Designing a minibinder against a phage tail assembly chaperone

The target was a tail assembly chaperone from an unclassified Caudoviricetes phage, possibly just one domain of it.

Target sequence: MDSIIEFLDARIAEDETQARAALATVAPDEWENPAELGNFYPKDIAFWNRQTPRRVLAECAAKRVMLSGWQRMVVEHRRAFKVDPPLSPVIGAFAAVYKDHPDYQQEWA

Starting binder sequence: SIEEARDFLDELLDRFKDRVKNGDDPQDVMKEMAKEFKEALEDNGFDPDAISSLVFLLKFGMFEILFFLR

Structure prediction before any mutation:
Amino acid sequence: MDSIIEFLDARIAEDETQARAALATVAPDEWENPAELGNFYPKDIAFWNRQTPRRVLAECAAKRVMLSGWQRMVVEHRRAFKVDPPLSPVIGAFAAVYKDHPDYQQEWA
Amino acid sequence: SIEEARDFLDELLDRFKDRVKNGDDPQDVMKEMAKEFKEALEDNGFDPDAISSLVFLLKFGMFEILFFLR
Repeated sequence: MDSIIEFLDARIAEDETQARAALATVAPDEWENPAELGNFYPKDIAFWNRQTPRRVLAECAAKRVMLSGWQRMVVEHRRAFKVDPPLSPVIGAFAAVYKDHPDYQQEWA
Repeated sequence: SIEEARDFLDELLDRFKDRVKNGDDPQDVMKEMAKEFKEALEDNGFDPDAISSLVFLLKFGMFEILFFLR
């Protein structure tokens, strides 16, 4: 149970670090239009313009809210019933975003 | 007893799923069911800390149901 929490915390922190590093290497306003930083087909421009470091950080903040909810769920379930809850399918789905990471555990699926 | 509270929690989650599938507003149903559960626990003598824990478990379960109904 606690190992998936540690895994997700580490993966979110890595994403946050990468997004913050991207903001530090160029003027933050330049990342508001990422497609202008490279050569892309016109149909791909809208997609790449959505992949901003600010969007990544906002998604990480949402992931951290969900992870905090799960951590509290574990605490309150132990308190009420004296055993761990079964893994939430929601939390398993979040971990699967990172399934290519070498620390990912197949039992989380 | 705690076993009866668990059974009622599971019953409320099943009812929540059915009501949302039938078109009831999820936020209204969540508020109604949380109040119903809390009042039943109070009437059966659970202490406030146990009530707080059990109500949170209900709210988390209802959130999970909404996630998967989408």

All structures here were computed rather than measured, as was every verdict on whether a change strengthened, weakened or maintained binding.

Round 1 changed the binder's R to Y at position 6 and F to W at position 60. R6, in the first helix, had rested against target F81, while F60, in the third, had covered target G69, W70 and M73. The result was a predicted loss, and the starting design remained the incumbent, the best so far. The variant could not be placed reliably on the target, so it was unclear which new ring was responsible.

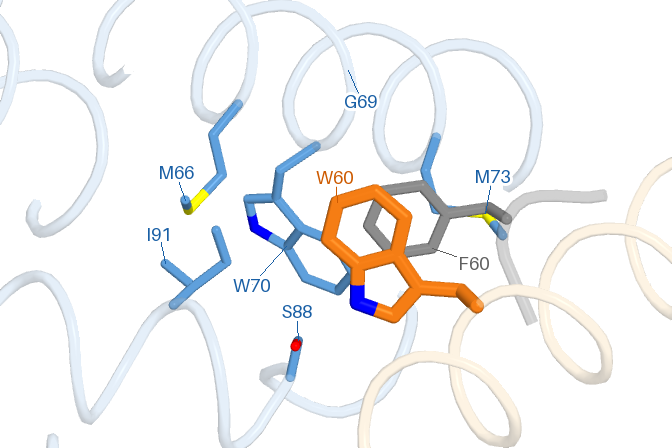
F to W at position 60 near target G69, W70 and M73, with the old side chain in gray, the new one in orange and target residues in blue. In every panel, a dashed line is a polar contact in that particular model; some don't hold up in repeat predictions, and the text doesn't count them.

Round 2 changed F to L at position 56 and F to Y at position 68, both in the third helix. F56 had lain across target R72, M73 and E76, and F68 against target P89 and V90. A predicted loss followed, and the pair was dropped. No dependable binding geometry emerged. Leucine may have covered less surface than the flat ring, or tyrosine's hydroxyl may have fitted poorly.

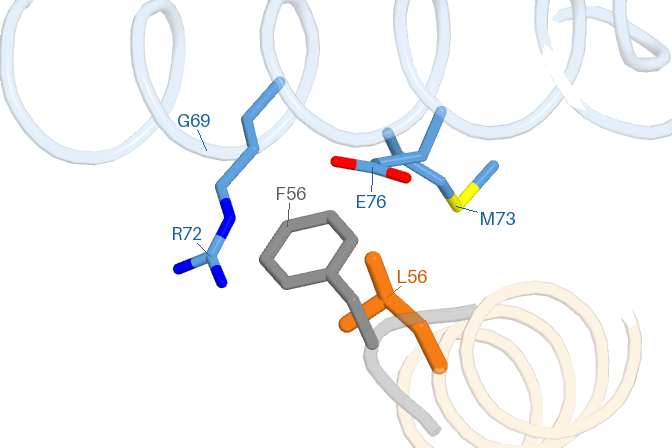
F to L at position 56, with target R72, M73 and E76.

Round 3 changed D to N at position 49 and F to L at position 67. Binder D49 had formed a salt bridge with target R79, and F67 had touched target V90. The incumbent stayed, as this was a predicted loss, with the binder's placement uncertain. Asparagine removes the charge a salt bridge needs and leucine offers less nonpolar surface, so either could have been costly.

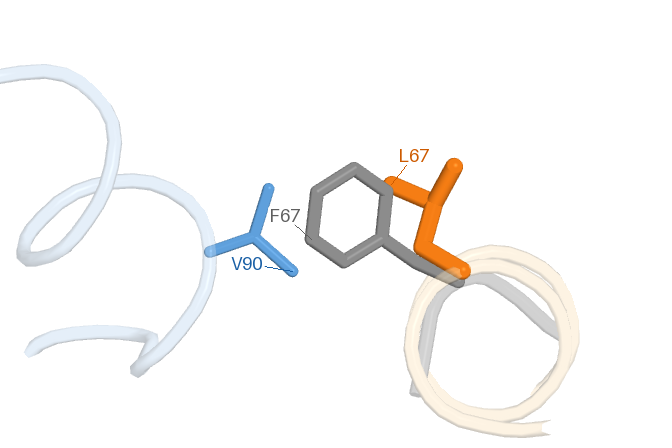
F to L at position 67, with target V90.

Round 4 changed L to Q at position 54 and L to E at position 57. Both leucines had touched target F81, and L57 had also met target M73, E76 and H77. The pair brought a predicted loss and was discarded. There was no trustworthy complex to inspect, but burying polar groups costs them their bonds to water, and a glutamate might also have been repelled by target E76.

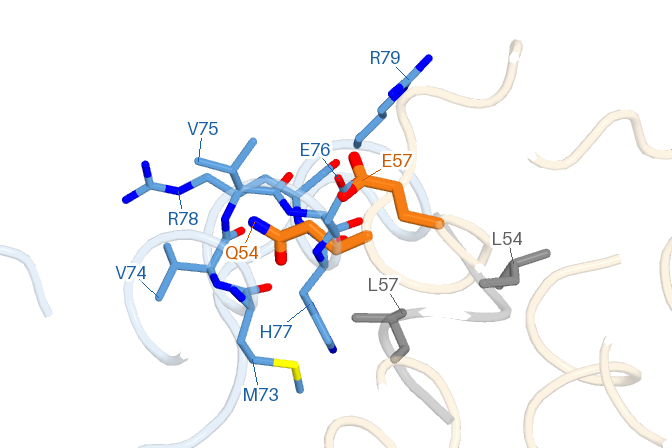
L to E at position 57 and L to Q at position 54, laid onto the earlier design's pose, with target M73, E76 and H77.

Round 5 changed F to D at position 56 and E to R at position 64. F56 had covered target R72, M73 and E76, while E64 had hydrogen-bonded to S88 in a target loop and touched target V90. This too was a predicted loss, leaving the incumbent in place. The model found no convincing arrangement. Trading a ring for a small acid could explain that, as could the longer, oppositely charged side chain beside the loop.

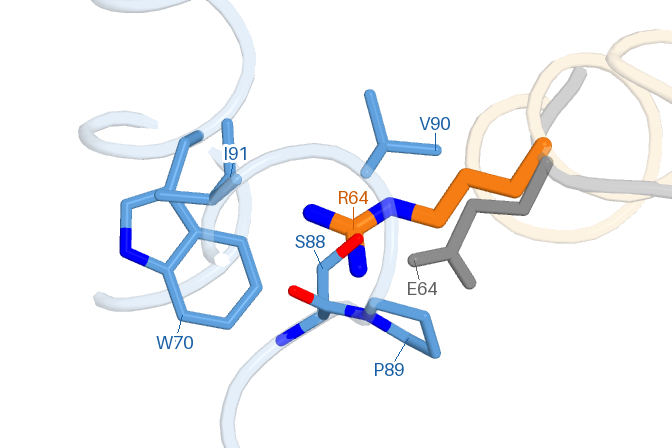
E to R at position 64, laid onto the earlier design's pose, with target S88, P89 and V90.

Round 6 changed only R to K at position 6, where the arginine had leaned on target F81. Predicted binding was essentially unchanged, and the incumbent kept its arginine. Lysine reached F81 as well, presumably because both residues have a long hydrocarbon stem that can lie against a ring.

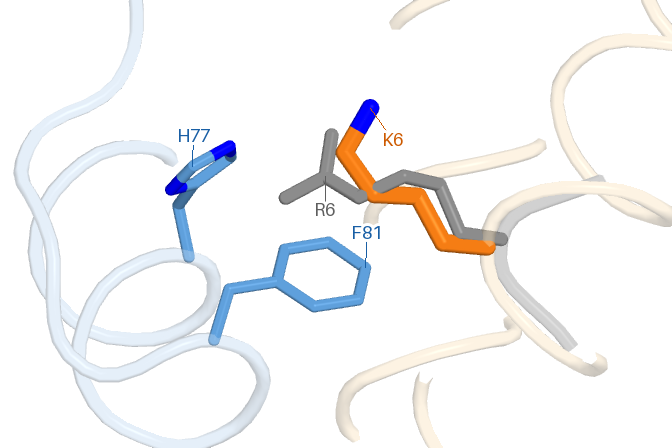
R to K at position 6, with target H77 and F81.

Round 7 changed G to Y at position 61 and E to D at position 64. Binder G61 had made no consistent contact, and E64 had engaged target S88 and V90. Together they gave a predicted gain and became part of the new incumbent. Y61 lay against target M73 and H77, D64 kept the hydrogen bond to S88, and binder F60 now touched S88 too. Tyrosine probably filled space that glycine had left empty, and replacing glycine tends to steady a helix, though the shorter acid may also have helped.

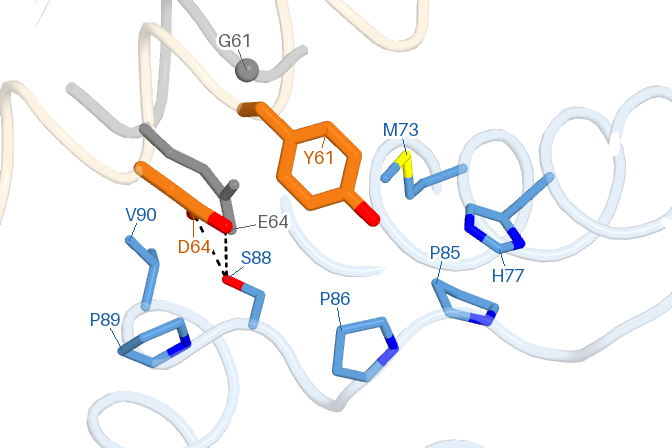
E to D at position 64 and G to Y at position 61, with target M73, H77 and S88.

Round 8 changed S to I at position 52 and L to M at position 57. Binder S52 had only grazed target R72, whereas L57 had sat among target M73, E76, H77 and F81. The prediction stayed about level, and neither change was kept. I52 remained peripheral and M57 met the same neighbours as leucine, although binder F56 lost touch with target E76. Position 57 seemed to tolerate another nonpolar shape.

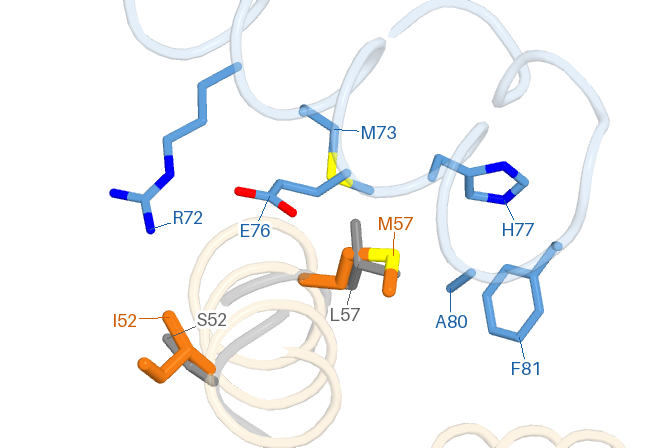
L to M at position 57 and S to I at position 52, with target R72, M73, E76, H77 and F81.

Round 9 changed S to R at position 53. In the incumbent, this serine had hydrogen-bonded to target E76 and R79. On its own, the change produced a predicted gain and was carried forward. R53 formed a salt bridge with E76 and stretched along target R79 and A80. Charge pairing and broader contact apparently outweighed the nearby positive charge of R79.

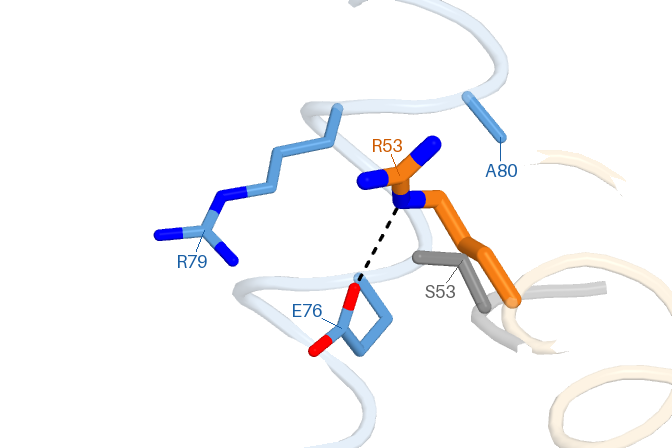
S to R at position 53, with target E76, R79 and A80.

Round 10 returned to R to K at position 6, where the arginine still rested on target F81. This time there was a predicted loss, so arginine stayed. K6 still touched F81, and the contacts did not explain the difference from round 6. A substitution that looks neutral in one design need not be so in another.

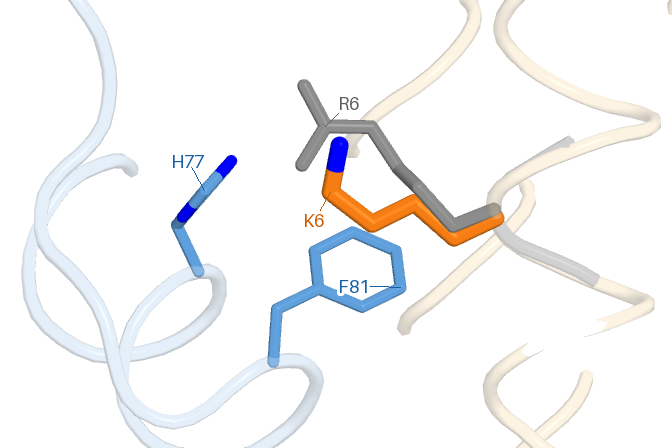
R to K at position 6, beside target H77 and F81.

Round 11 changed R to Y at position 53 and Y to Q at position 61. R53 had held the salt bridge to target E76, and Y61 had lain against target M73 and H77, hydrogen-bonding to the latter. The predicted loss was large, and both were rejected. The binder no longer had a well-defined position. Removing the salt bridge and the ring at 61 together probably undid the advantages of rounds 7 and 9, in unknown shares.

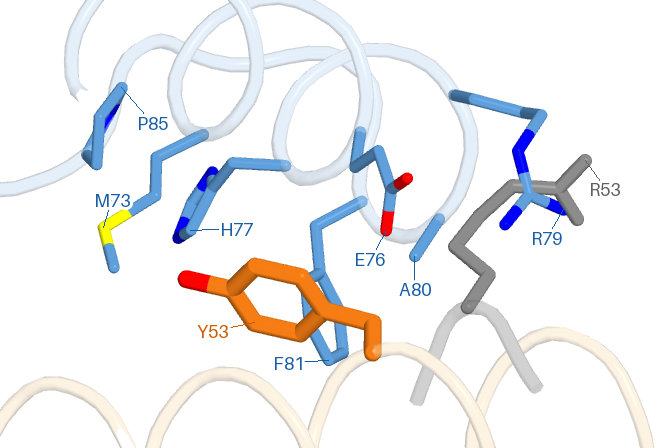
R to Y at position 53, with target E76, R79 and A80.

Round 12 changed I to L at position 2, in the first helix, where isoleucine had pressed against target F81. Even this small rearrangement caused a predicted loss and was not adopted. L2 merely brushed target A80 and F81. The two residues are isomers, so the likely cause was shape, with isoleucine's branch near the backbone better placed to meet the ring.

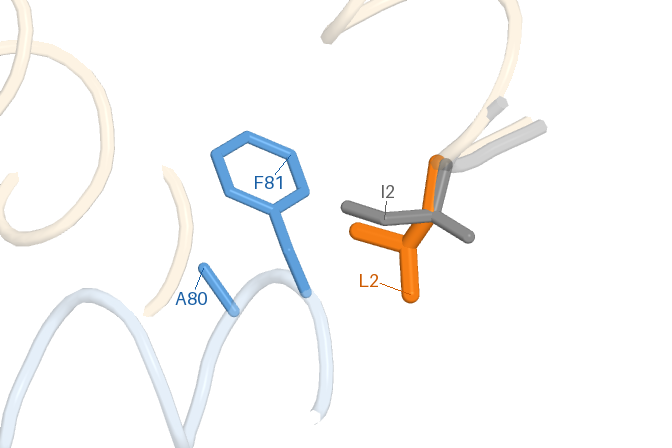
I to L at position 2, with target A80 and F81.

Round 13 changed F to Y at position 56 and F to L at position 60. F56 had spanned target R72, M73 and E76, and F60 had covered target W70 and M73. A large predicted loss left the incumbent standing. With no reliable model of the complex, the cause stayed open: the added hydroxyl may have been unwelcome, or leucine too small to cover the surface by W70.

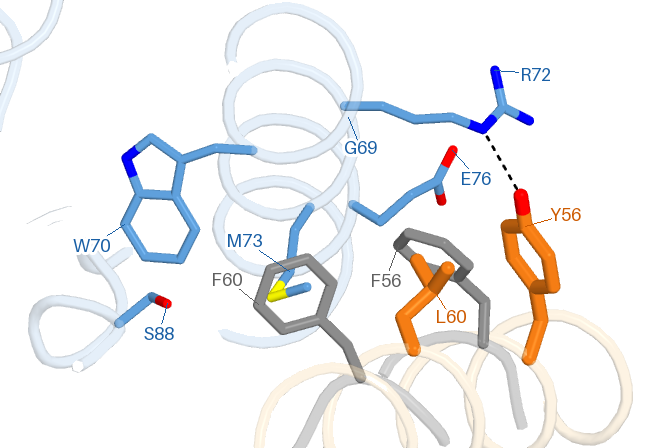
F to Y at position 56 and F to L at position 60, with target W70, R72, M73 and E76.

Round 14 changed F to W at position 60 and F to E at position 68. F60 had touched target W70 and M73, and F68 target P89 and V90. The pair earned a predicted gain and entered the incumbent. W60 kept those neighbours and also reached target G69, S88 and I91. E68 retained only P89, which binder F67 now touched too. The larger ring plausibly filled the space beside G69, which has no side chain, although the glutamate may have contributed. Tryptophan had also been part of the predicted loss in round 1, so that result may have reflected Y6 or the earlier background.

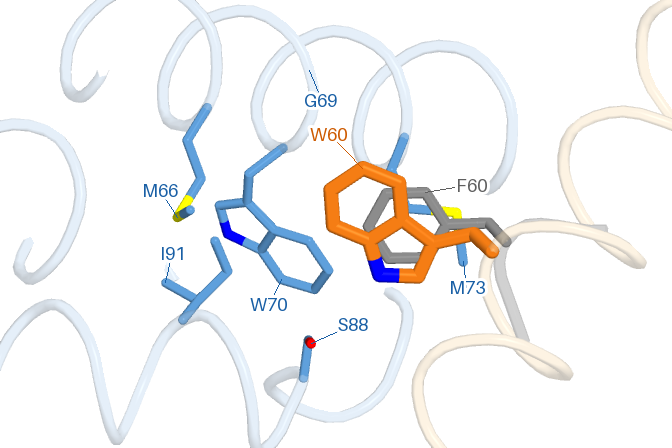
F to W at position 60, with target G69, W70, M73, S88 and I91.

Round 15 changed L to I at position 57 and D to A at position 64. L57 had contacted target M73, E76, H77 and F81, while D64 had hydrogen-bonded to target S88 and touched P89. The outcome was a predicted gain, and both were retained. I57 kept the same partners, A64 touched only P89, and binder F63 reached target M66 while W60 left S88. The hydrogen bond was evidently dispensable here. Alanine, small and helix-friendly, may have let the helix settle better, or isoleucine may have fitted more snugly.

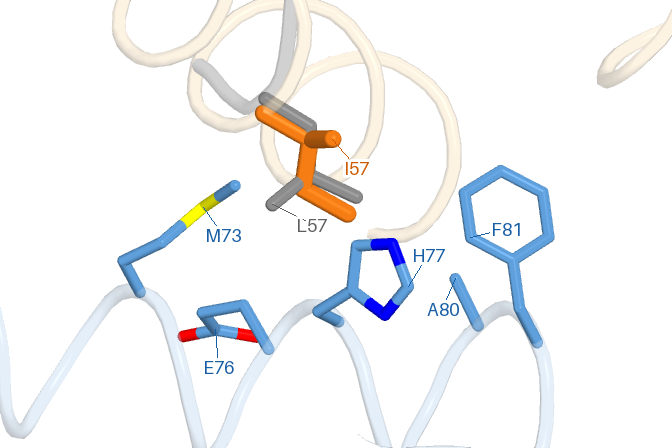
L to I at position 57, with target M73, E76, H77 and F81.

Round 16 changed I to M at position 2 and F to M at position 63. Binder I2 had rested on target A80 and F81, and F63 on target M66 and V90. Neither a gain nor a loss was predicted, so the incumbent held. M2 only skimmed A80 and F81, and M63 only V90. Binder W60 regained target S88 while F56 lost target E76. The contacts did not clearly explain why the looser fit cost so little.

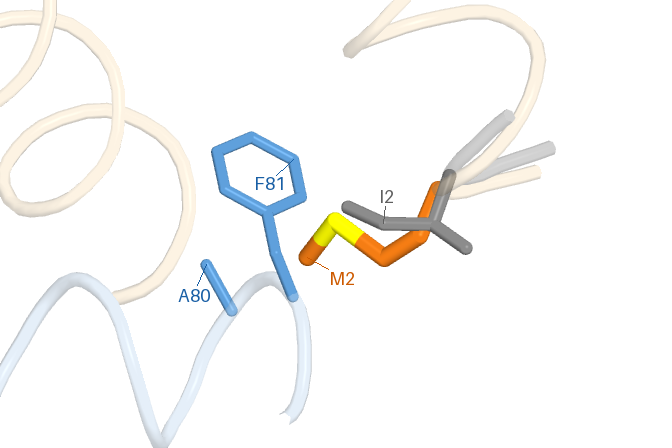
I to M at position 2, with target A80 and F81.

The best design was therefore the one from round 15, carrying R53, I57, W60, Y61, A64 and E68. It showed a large predicted gain over the start, with a confidently modelled interface.

Final binder sequence: SIEEARDFLDELLDRFKDRVKNGDDPQDVMKEMAKEFKEALEDNGFDPDAISRLVFILKWYMFAILFELR

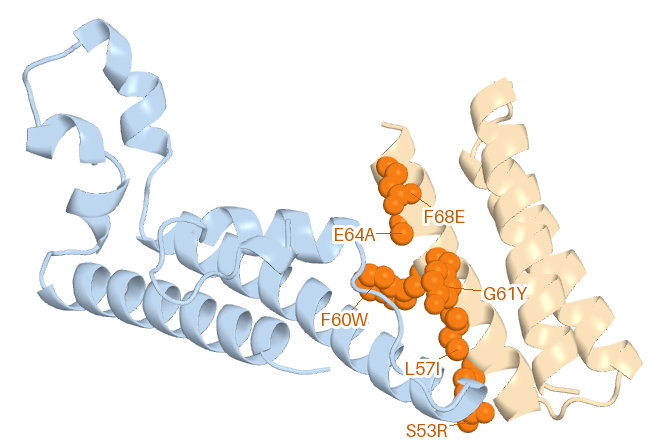
The whole final complex, with the target in pale blue, the binder in pale orange and side chains that differ from the start as orange spheres.

The predictions favored a largely nonpolar face on the binder's third helix, built around target M73. That meant phenylalanine at 56, an aliphatic residue such as isoleucine at 57, tryptophan at 60 beside target G69 and W70, and tyrosine at 61 against target H77. Arginine at 53, paired with target E76, was the only predicted gain traced to a single change. Binder I2, R6 and L54 surrounded target F81. Near target P89 and V90, the favored design had phenylalanines at 63 and 67, a small residue at 64 and glutamate at 68.

The predictions argued against leucine at 2 and, less consistently, lysine at 6. On the weaker evidence of paired changes, they also discouraged replacing F56, shrinking the rings at 60 or 67, giving up R53 or Y61, neutralizing D49, putting arginine at 64, and placing polar side chains at 54 and 57.